User: An arginine on one strand of my target, a DUF4440 domain-containing protein from Pseudomonadota, pairs with two glutamates of a 94-residue minibinder.

The target: MNGIETIARYEAALRDAMLANDVVTLSELIDDDLVFTAPDGQVLSKDDDLDAHRARLLRLHRLDIIETRSRRVGEMVVTVTKAELSGHFGSTPIDGQFAYTRLWRASGARWRVIAGHASRIG

The starting binder: MKALAIGLSKPDEKGNMNALVIIDEKTFLLDLDFKNEKIKQVYKQVKRKFEPVSVEEIEELGVDAEDLLKFIIELQKKDPTKEMSYEEYKEEVK

A model of the two together, with the target as the first chain:
């Protein structure tokens, strides 16, 4: 029953950790077997994602959640979070609205992202 | 639910794209030719690695690879940002 409501708190925690480049919190929220795909088809593992934050290659100064939709899929939860982003990846500016689709799986007392994708909207 | 498409990249000029698909709680990455509508390679996520596997890995989980490809192609054409299960797709096209 509380999976959907709990995931909203996890999405917010993930947003805050991404914005702060909080690698410790990100490492707790992301499954070791993460597969994340970017709009251009780049494929990132957990280590790739953490390294981008640790090296401050990904630097966001705005990540404003517009809405989060979620639904249960078996014992997992799928979220789609639409957000306004501003920042950089390396020297490439990031600016505009994005949809993050994430698959969350329970792992003990916590939820972790095991798969995700980002698409540019519009 | 057998399969869920959660991410489709934008096809490049040659039609190369990938699709992130969850089948039976296992993560697969499909390297596709969108232009010619073909699966070029299937990868399975295992312990932080992508291992190339045959299409049979998907079919052994009860998903017809040709139908899965059709589903992904149609989703890319209509709304690539929408997550949709393969089961929902099959119900809609019956």
């Amino acid at each position: 029953m509380n999976g959907i409501e709990t995931i909203a708190r996890y999405e917010a925690a993930l947003r805050d950790a991404m914005l702060a480049n909080d690698v410790v919190t990100l490492s707790e929220l992301i499954d070791d077997d993460l597969v994340f795909t970017a709009p251009d088809g780049q494929v990132l593992s957990k280590d790739d994602d953490l390294d981008a934050h640790r090296a401050r290659l990904l630097r966001l100064h705005r990540l404003d959640i517009i809405e989060t939709r979620s639904r249960r899929v078996g014992e997992m939860v799928v979220t789609v979070t639409k957000a306004e982003l501003s920042g950089h990846f390396g020297s490439t500016p990031i600016d505009g609205q994005f949809a993050y689709t994430r698959l969350w799986r329970a792992s003990g007392a916590r939820w972790r992202v095991i798969a995700g994708h980002a698409s540019r909207i519009g | 639910m057998k399969a869920l498409a959660i991410g489709l990249s934008k096809p490049d000029e040659k039609g190369n794209m990938n699709a992130l698909v969850i089948i039976d709680e296992k993560t697969f990455l499909l390297d596709l030719d969108f232009k010619n509508e073909k699966i070029k390679q299937v990868y399975k996520q295992v312990k932080r690695k992508f291992e190339p596997v045959s299409v049979e890995e998907i079919e052994e989980l009860g998903v017809d690879a040709e139908d899965l490809l059709k589903f992904i192609i149609e989703l890319q054409k209509k709304d690539p940002t929408k997550e949709m299960s393969y089961e929902e797709y099959k119900e809609e096209v019956k």

Model: That is target Arg71, met by binder Glu83 and Glu88. Every structure and binding outcome here is predicted rather than measured.

User: In the first trial, does the binder's Gly7Asp/Arg48Glu leave binding increased, decreased or unchanged?

Model: Greatly decreased, by prediction. In the binder's loops, Gly7 grazes target His117 and Arg48 forms salt bridges with target Asp32 and Asp47. The variant has no reliable placement. Charge repulsion is plausible, but neither mutation is tested alone.

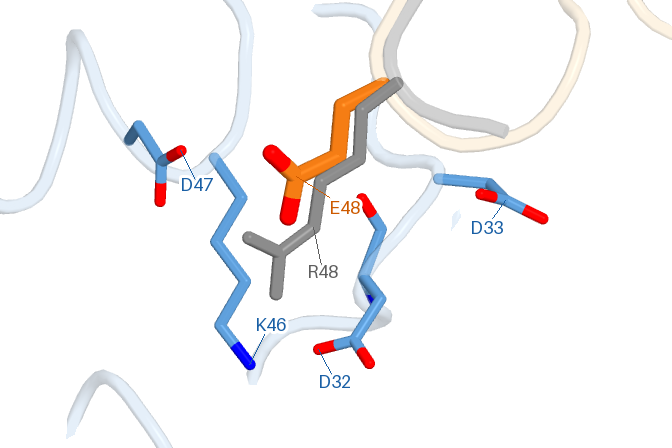
Arg48Glu overlaid on the earlier pose, with the old side chain gray, the new one orange, and target Asp32, Asp33, Lys46 and Asp47 blue. Throughout, dashed lines are the polar contacts of just the one model drawn; the text goes by what most predictions agree on, which may be fewer bonds.

User: Is the starting binder improved by Glu88Gln?

Model: It appears not; predicted binding worsens sharply. Glu88, on the binder's third helix, pairs with target Arg71. Glutamine keeps the size without the charge, which may explain why no convincing complex emerges.

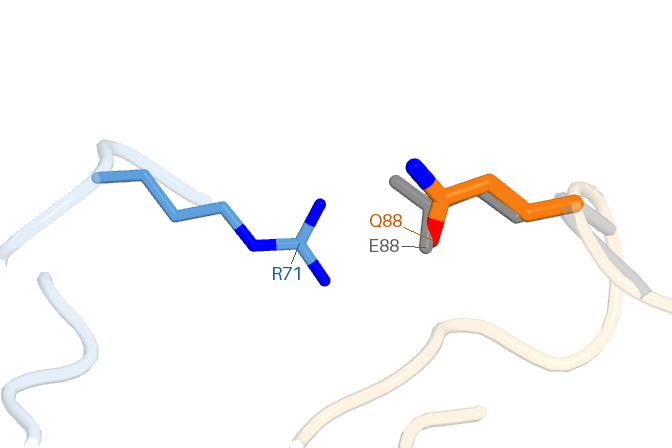
Glu88Gln overlaid on the earlier pose, beside target Arg71.

User: True or false: with Glu83Asp, the binder no longer binds as well.

Model: True, it is predicted to bind far less well. Binder loop residue Glu83 bridges target Arg69 and Arg71, whereas the variant's docking is uncertain. Aspartate may be too short to reach them.

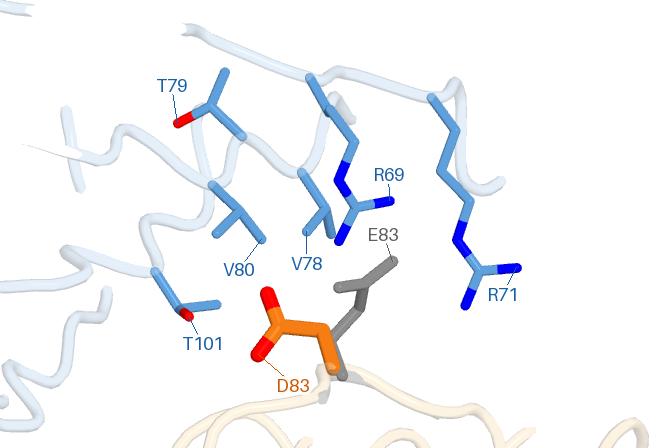
Glu83Asp overlaid on the earlier pose, near target Arg69, Arg71 and Val80.

User: Is Phe50Tyr likely to harm binding?

Model: Yes, the predicted harm is large. Phe50, on the binder's fourth strand, rests against target Val35 and Val43. Tyrosine yields no dependable pose, perhaps because its added hydroxyl lacks room.

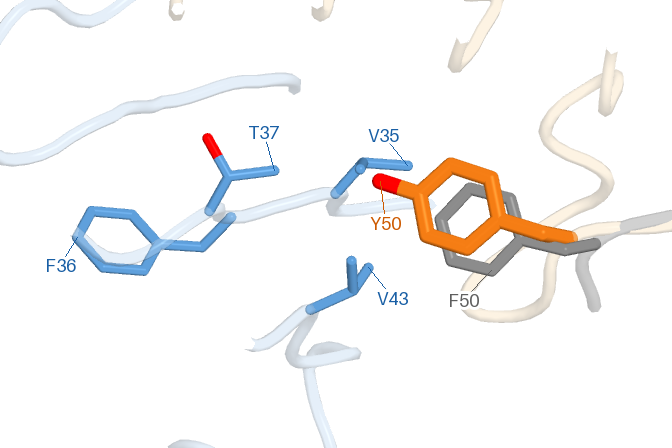
Phe50Tyr overlaid on the earlier pose, near target Val35, Thr37 and Val43.

User: What happens when the binder carries Glu25Leu/Thr27Ile?

Model: Predicted binding improves, and this becomes the working design. In a binder loop, Leu25 keeps glutamate's contact with target Met76 and adds Val73. On the second strand, Ile27 packs against target Leu103 and Ile114, where threonine only skims the surface. Better hydrophobic coverage seems to outweigh lost salt bridges to target Asp32 and Arg69, though neither mutation can take sole credit.

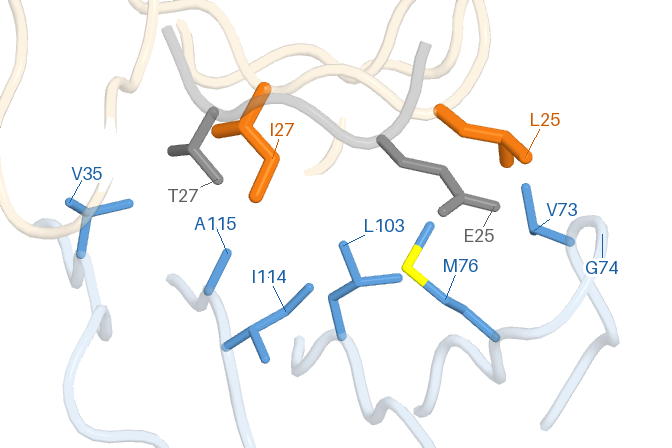
Glu25Leu/Thr27Ile with target Val73, Met76, Leu103 and Ile114.

User: How would you classify the effect of Leu8Ile on binding?

Model: Decreased, in the prediction. The backbone of binder loop residue Leu8 hydrogen-bonds to target His117, which isoleucine only brushes. Branching close to the backbone may shift the loop.

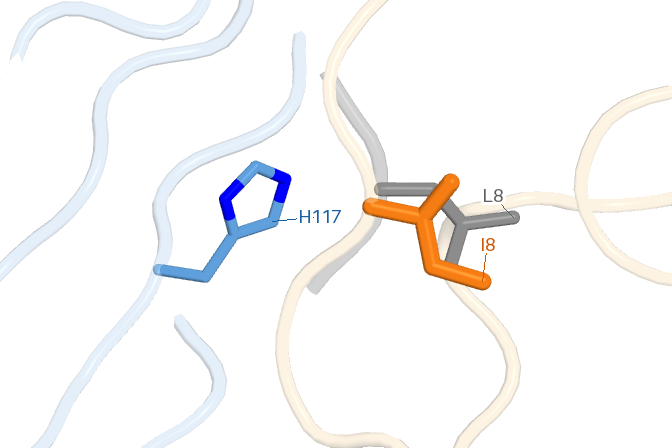
Leu8Ile beside target His117.

User: Is the working design improved by Phe50Glu?

Model: It appears not; predicted binding hardly changes. Glutamate keeps the contact with target Val35 but loses Val43. Binder Leu20 and Leu29 gain contacts with those valines, possibly compensating.

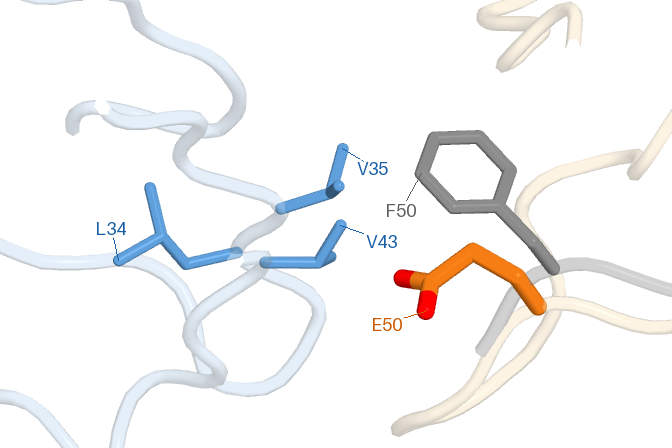
Phe50Glu with target Leu34, Val35 and Val43.

User: True or false: Ser9Phe/Arg48Thr weakens binding.

Model: True, and severely, by prediction. In the binder's loops, Ser9 lightly touches target Ala38 through Gly41 and His117, while Arg48 leans on target Asp33. The variant cannot be placed with confidence. Crowding by the ring, loss of the arginine, or both could be responsible.

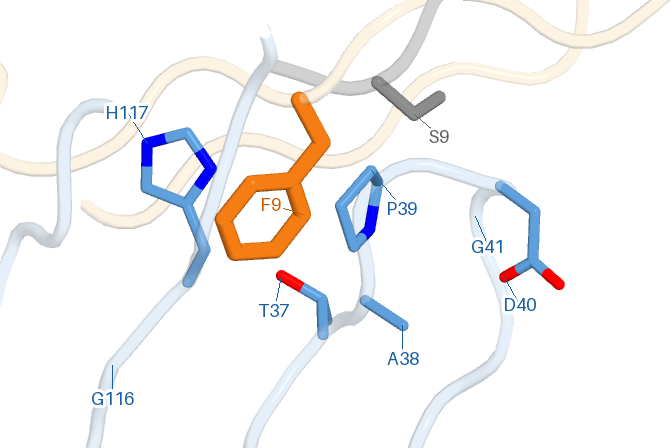
Ser9Phe near target Pro39, Asp40, Gly41 and His117.

User: Is Ile6Pro likely to be harmful?

Model: No, it is predicted to help greatly, and it joins the working design. Binder Ile6 touches target Thr101; proline keeps that contact, adds target Val78 and makes a backbone hydrogen bond to Thr101. Nearby hydrogen bonds rearrange: binder Lys10 switches from target Pro39 to Ser119, and binder Asn18 from target Gly41 to His117, which loses its bond to binder Leu8. Proline's ring restricts the backbone and may hold this loop in a better-fitting shape.

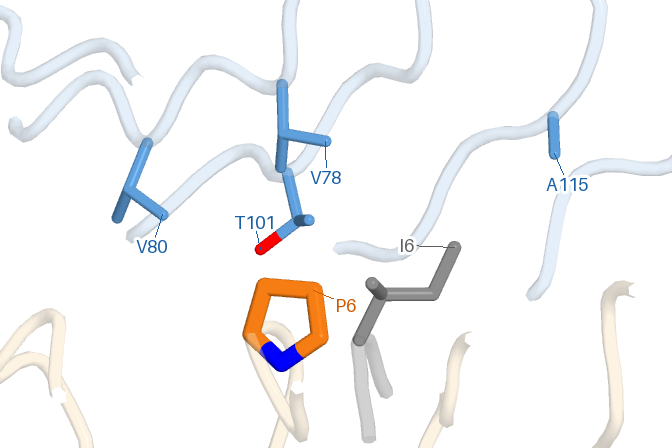
Ile6Pro with target Val78, Val80, Thr101 and Ala115.

User: What happens to binding with Lys49His?

Model: It is expected to stay level. Either side chain on the binder's fourth strand scarcely reaches target Val35, so little seems at stake.

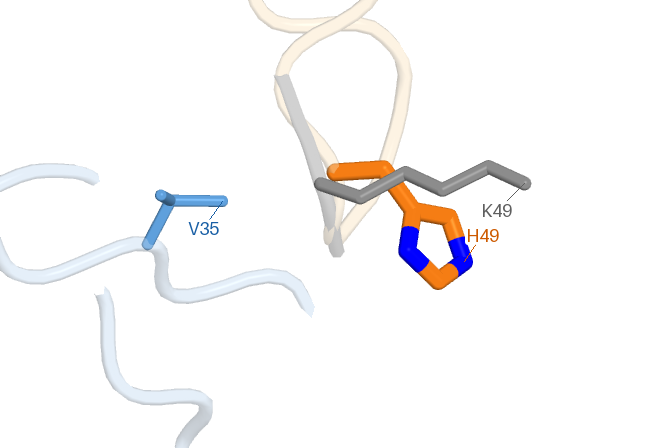
Lys49His beside target Val35.

User: With Ile27Tyr, is binding increased, decreased or unchanged?

Model: Predicted binding is greatly decreased. Binder Ile27 nestles against target Leu103, Ile114 and Ala115, while tyrosine gives no trustworthy complex. Its ring is probably too bulky for this patch.

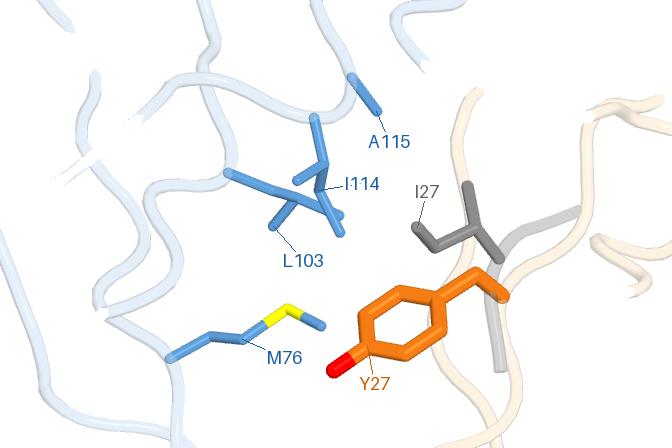
Ile27Tyr with target Met76, Leu103, Ile114 and Ala115.

User: Does Glu83Leu improve the binder?

Model: It appears so in the prediction, and the mutation is carried forward. By now binder Glu83 merely packs against target Arg71. Leucine contacts target Arg69, Ser70, Arg71 and Val80, with a backbone hydrogen bond to Arg71. Target Arg69 also gains a salt bridge with binder Asp79 and hydrogen bonds with binder Thr81. Leucine plausibly suits the valine and the arginines' hydrocarbon stems, leaving their charged tips to other partners.

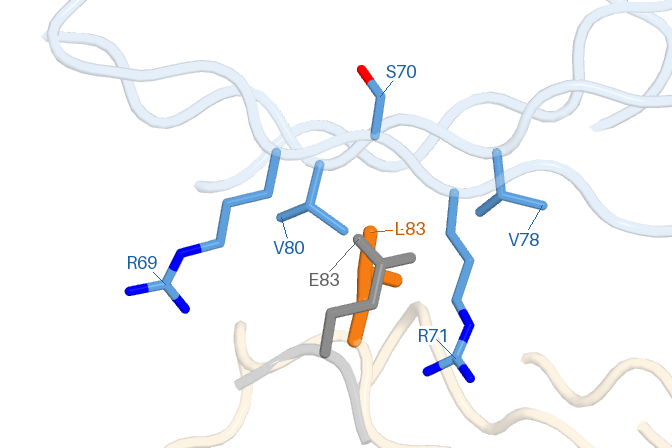
Glu83Leu with target Arg69, Ser70, Arg71 and Val80.

User: True or false: with Ile27Val, binding falls below that of the working design.

Model: False; it is predicted to bind about as well. Valine gives up packing with target Ile114 and Ala115 but retains Leu103, which may suffice. The working design keeps isoleucine.

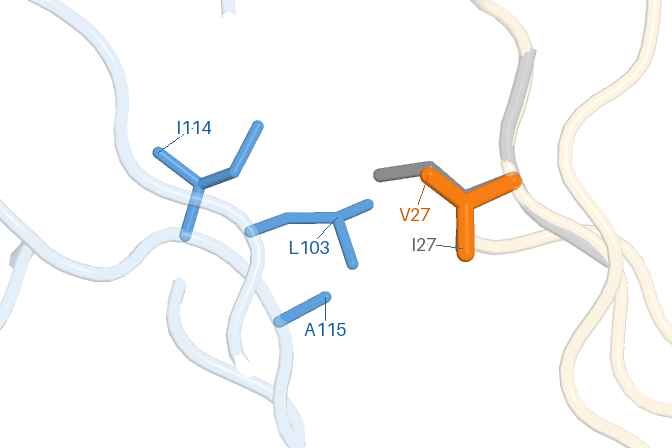
Ile27Val with target Leu103, Ile114 and Ala115.

User: Is Leu29Phe likely to hurt binding?

Model: No, it is predicted to be neutral. Leu29, on the binder's second strand, just reaches target Thr37 and His117. Phenylalanine settles against Thr37 without evident benefit, so leucine stays.

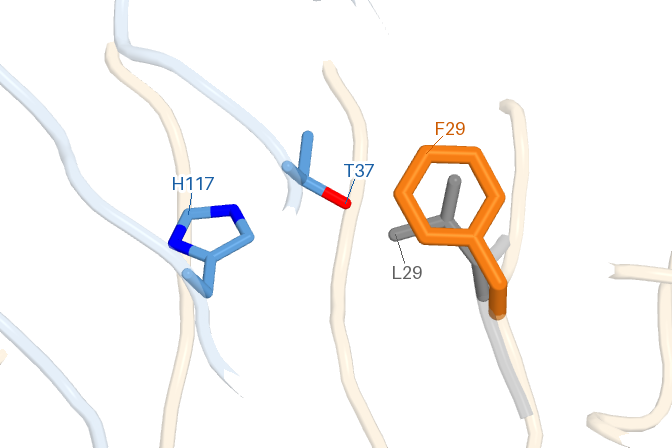
Leu29Phe with target Thr37 and His117.

User: What happens when the binder carries Phe50Val?

Model: Computed binding stays about level, and Phe50 remains. Valine largely withdraws from target Val35 and Val43. Together with the glutamate trial, this suggests that the ring's packing is dispensable, and that tyrosine's problem is its extra size.

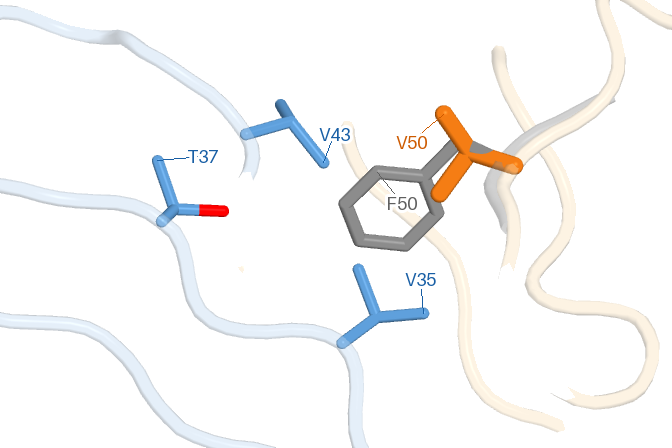
Phe50Val with target Val35, Thr37 and Val43.

User: Classify binding after Ser9Leu/Thr81Phe: increased, decreased or unchanged?

Model: Decreased, by a large predicted margin. Both positions lie in binder loops. Leu9 presses on target His117 and Ser119, which serine only grazes. Phe81 keeps the backbone hydrogen bond to target Arg69 but loses threonine's side-chain bonds to target Arg69 and Lys82. Binder Leu8, Lys10 and Asn18 also lose their hydrogen bonds to the target. Packing apparently cannot replace these polar contacts, though the two mutations' effects cannot be separated.

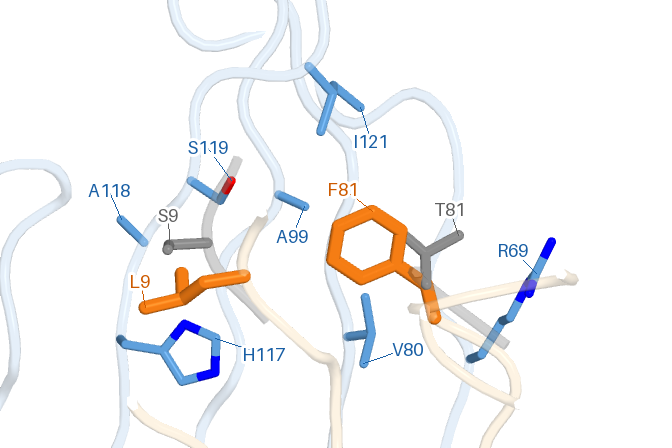
Ser9Leu/Thr81Phe with target Arg69, Val80, His117, Ser119 and Ile121.

User: Which design comes out best overall?

Model: The one carrying Ile6Pro/Glu25Leu/Thr27Ile/Glu83Leu, which has a confidently modelled interface and is predicted to bind far better than the start.

Its sequence: MKALAPGLSKPDEKGNMNALVIIDLKIFLLDLDFKNEKIKQVYKQVKRKFEPVSVEEIEELGVDAEDLLKFIIELQKKDPTKLMSYEEYKEEVK

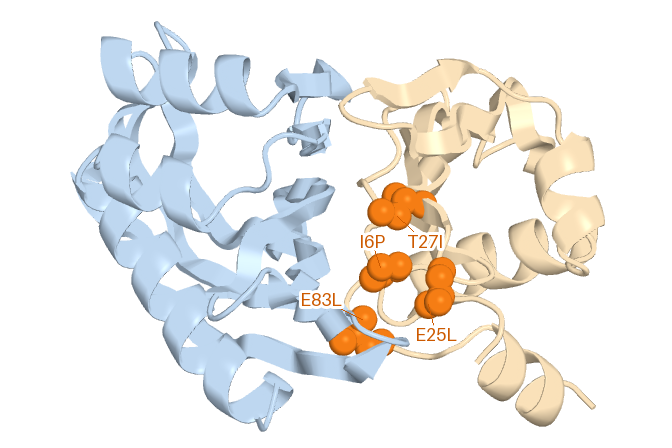
The whole final complex, with the target pale blue, the binder pale orange and side chains that differ from the start as orange spheres.

User: What does this target want from a binder?

Model: The predictions favor moderately sized nonpolar side chains against the target's strands: proline at binder position 6 on Val78 and Thr101, leucine at 83 beside Val80 and Arg71, and leucine at 25 on Val73 together with isoleucine or valine at 27 on Leu103. Around these, they favor keeping polar partners, most clearly binder Glu88 for target Arg71. Binder Arg48, near the target's aspartates, and Thr81, near target Arg69, also look worth keeping, though that evidence comes from paired mutations.

Binder positions 29, 49 and 50 tolerate some change without gain. The predictions argue against tyrosine at 27 or 50, aspartate at 83, glutamine at 88, isoleucine at 8 and, less certainly, bulky side chains at 9.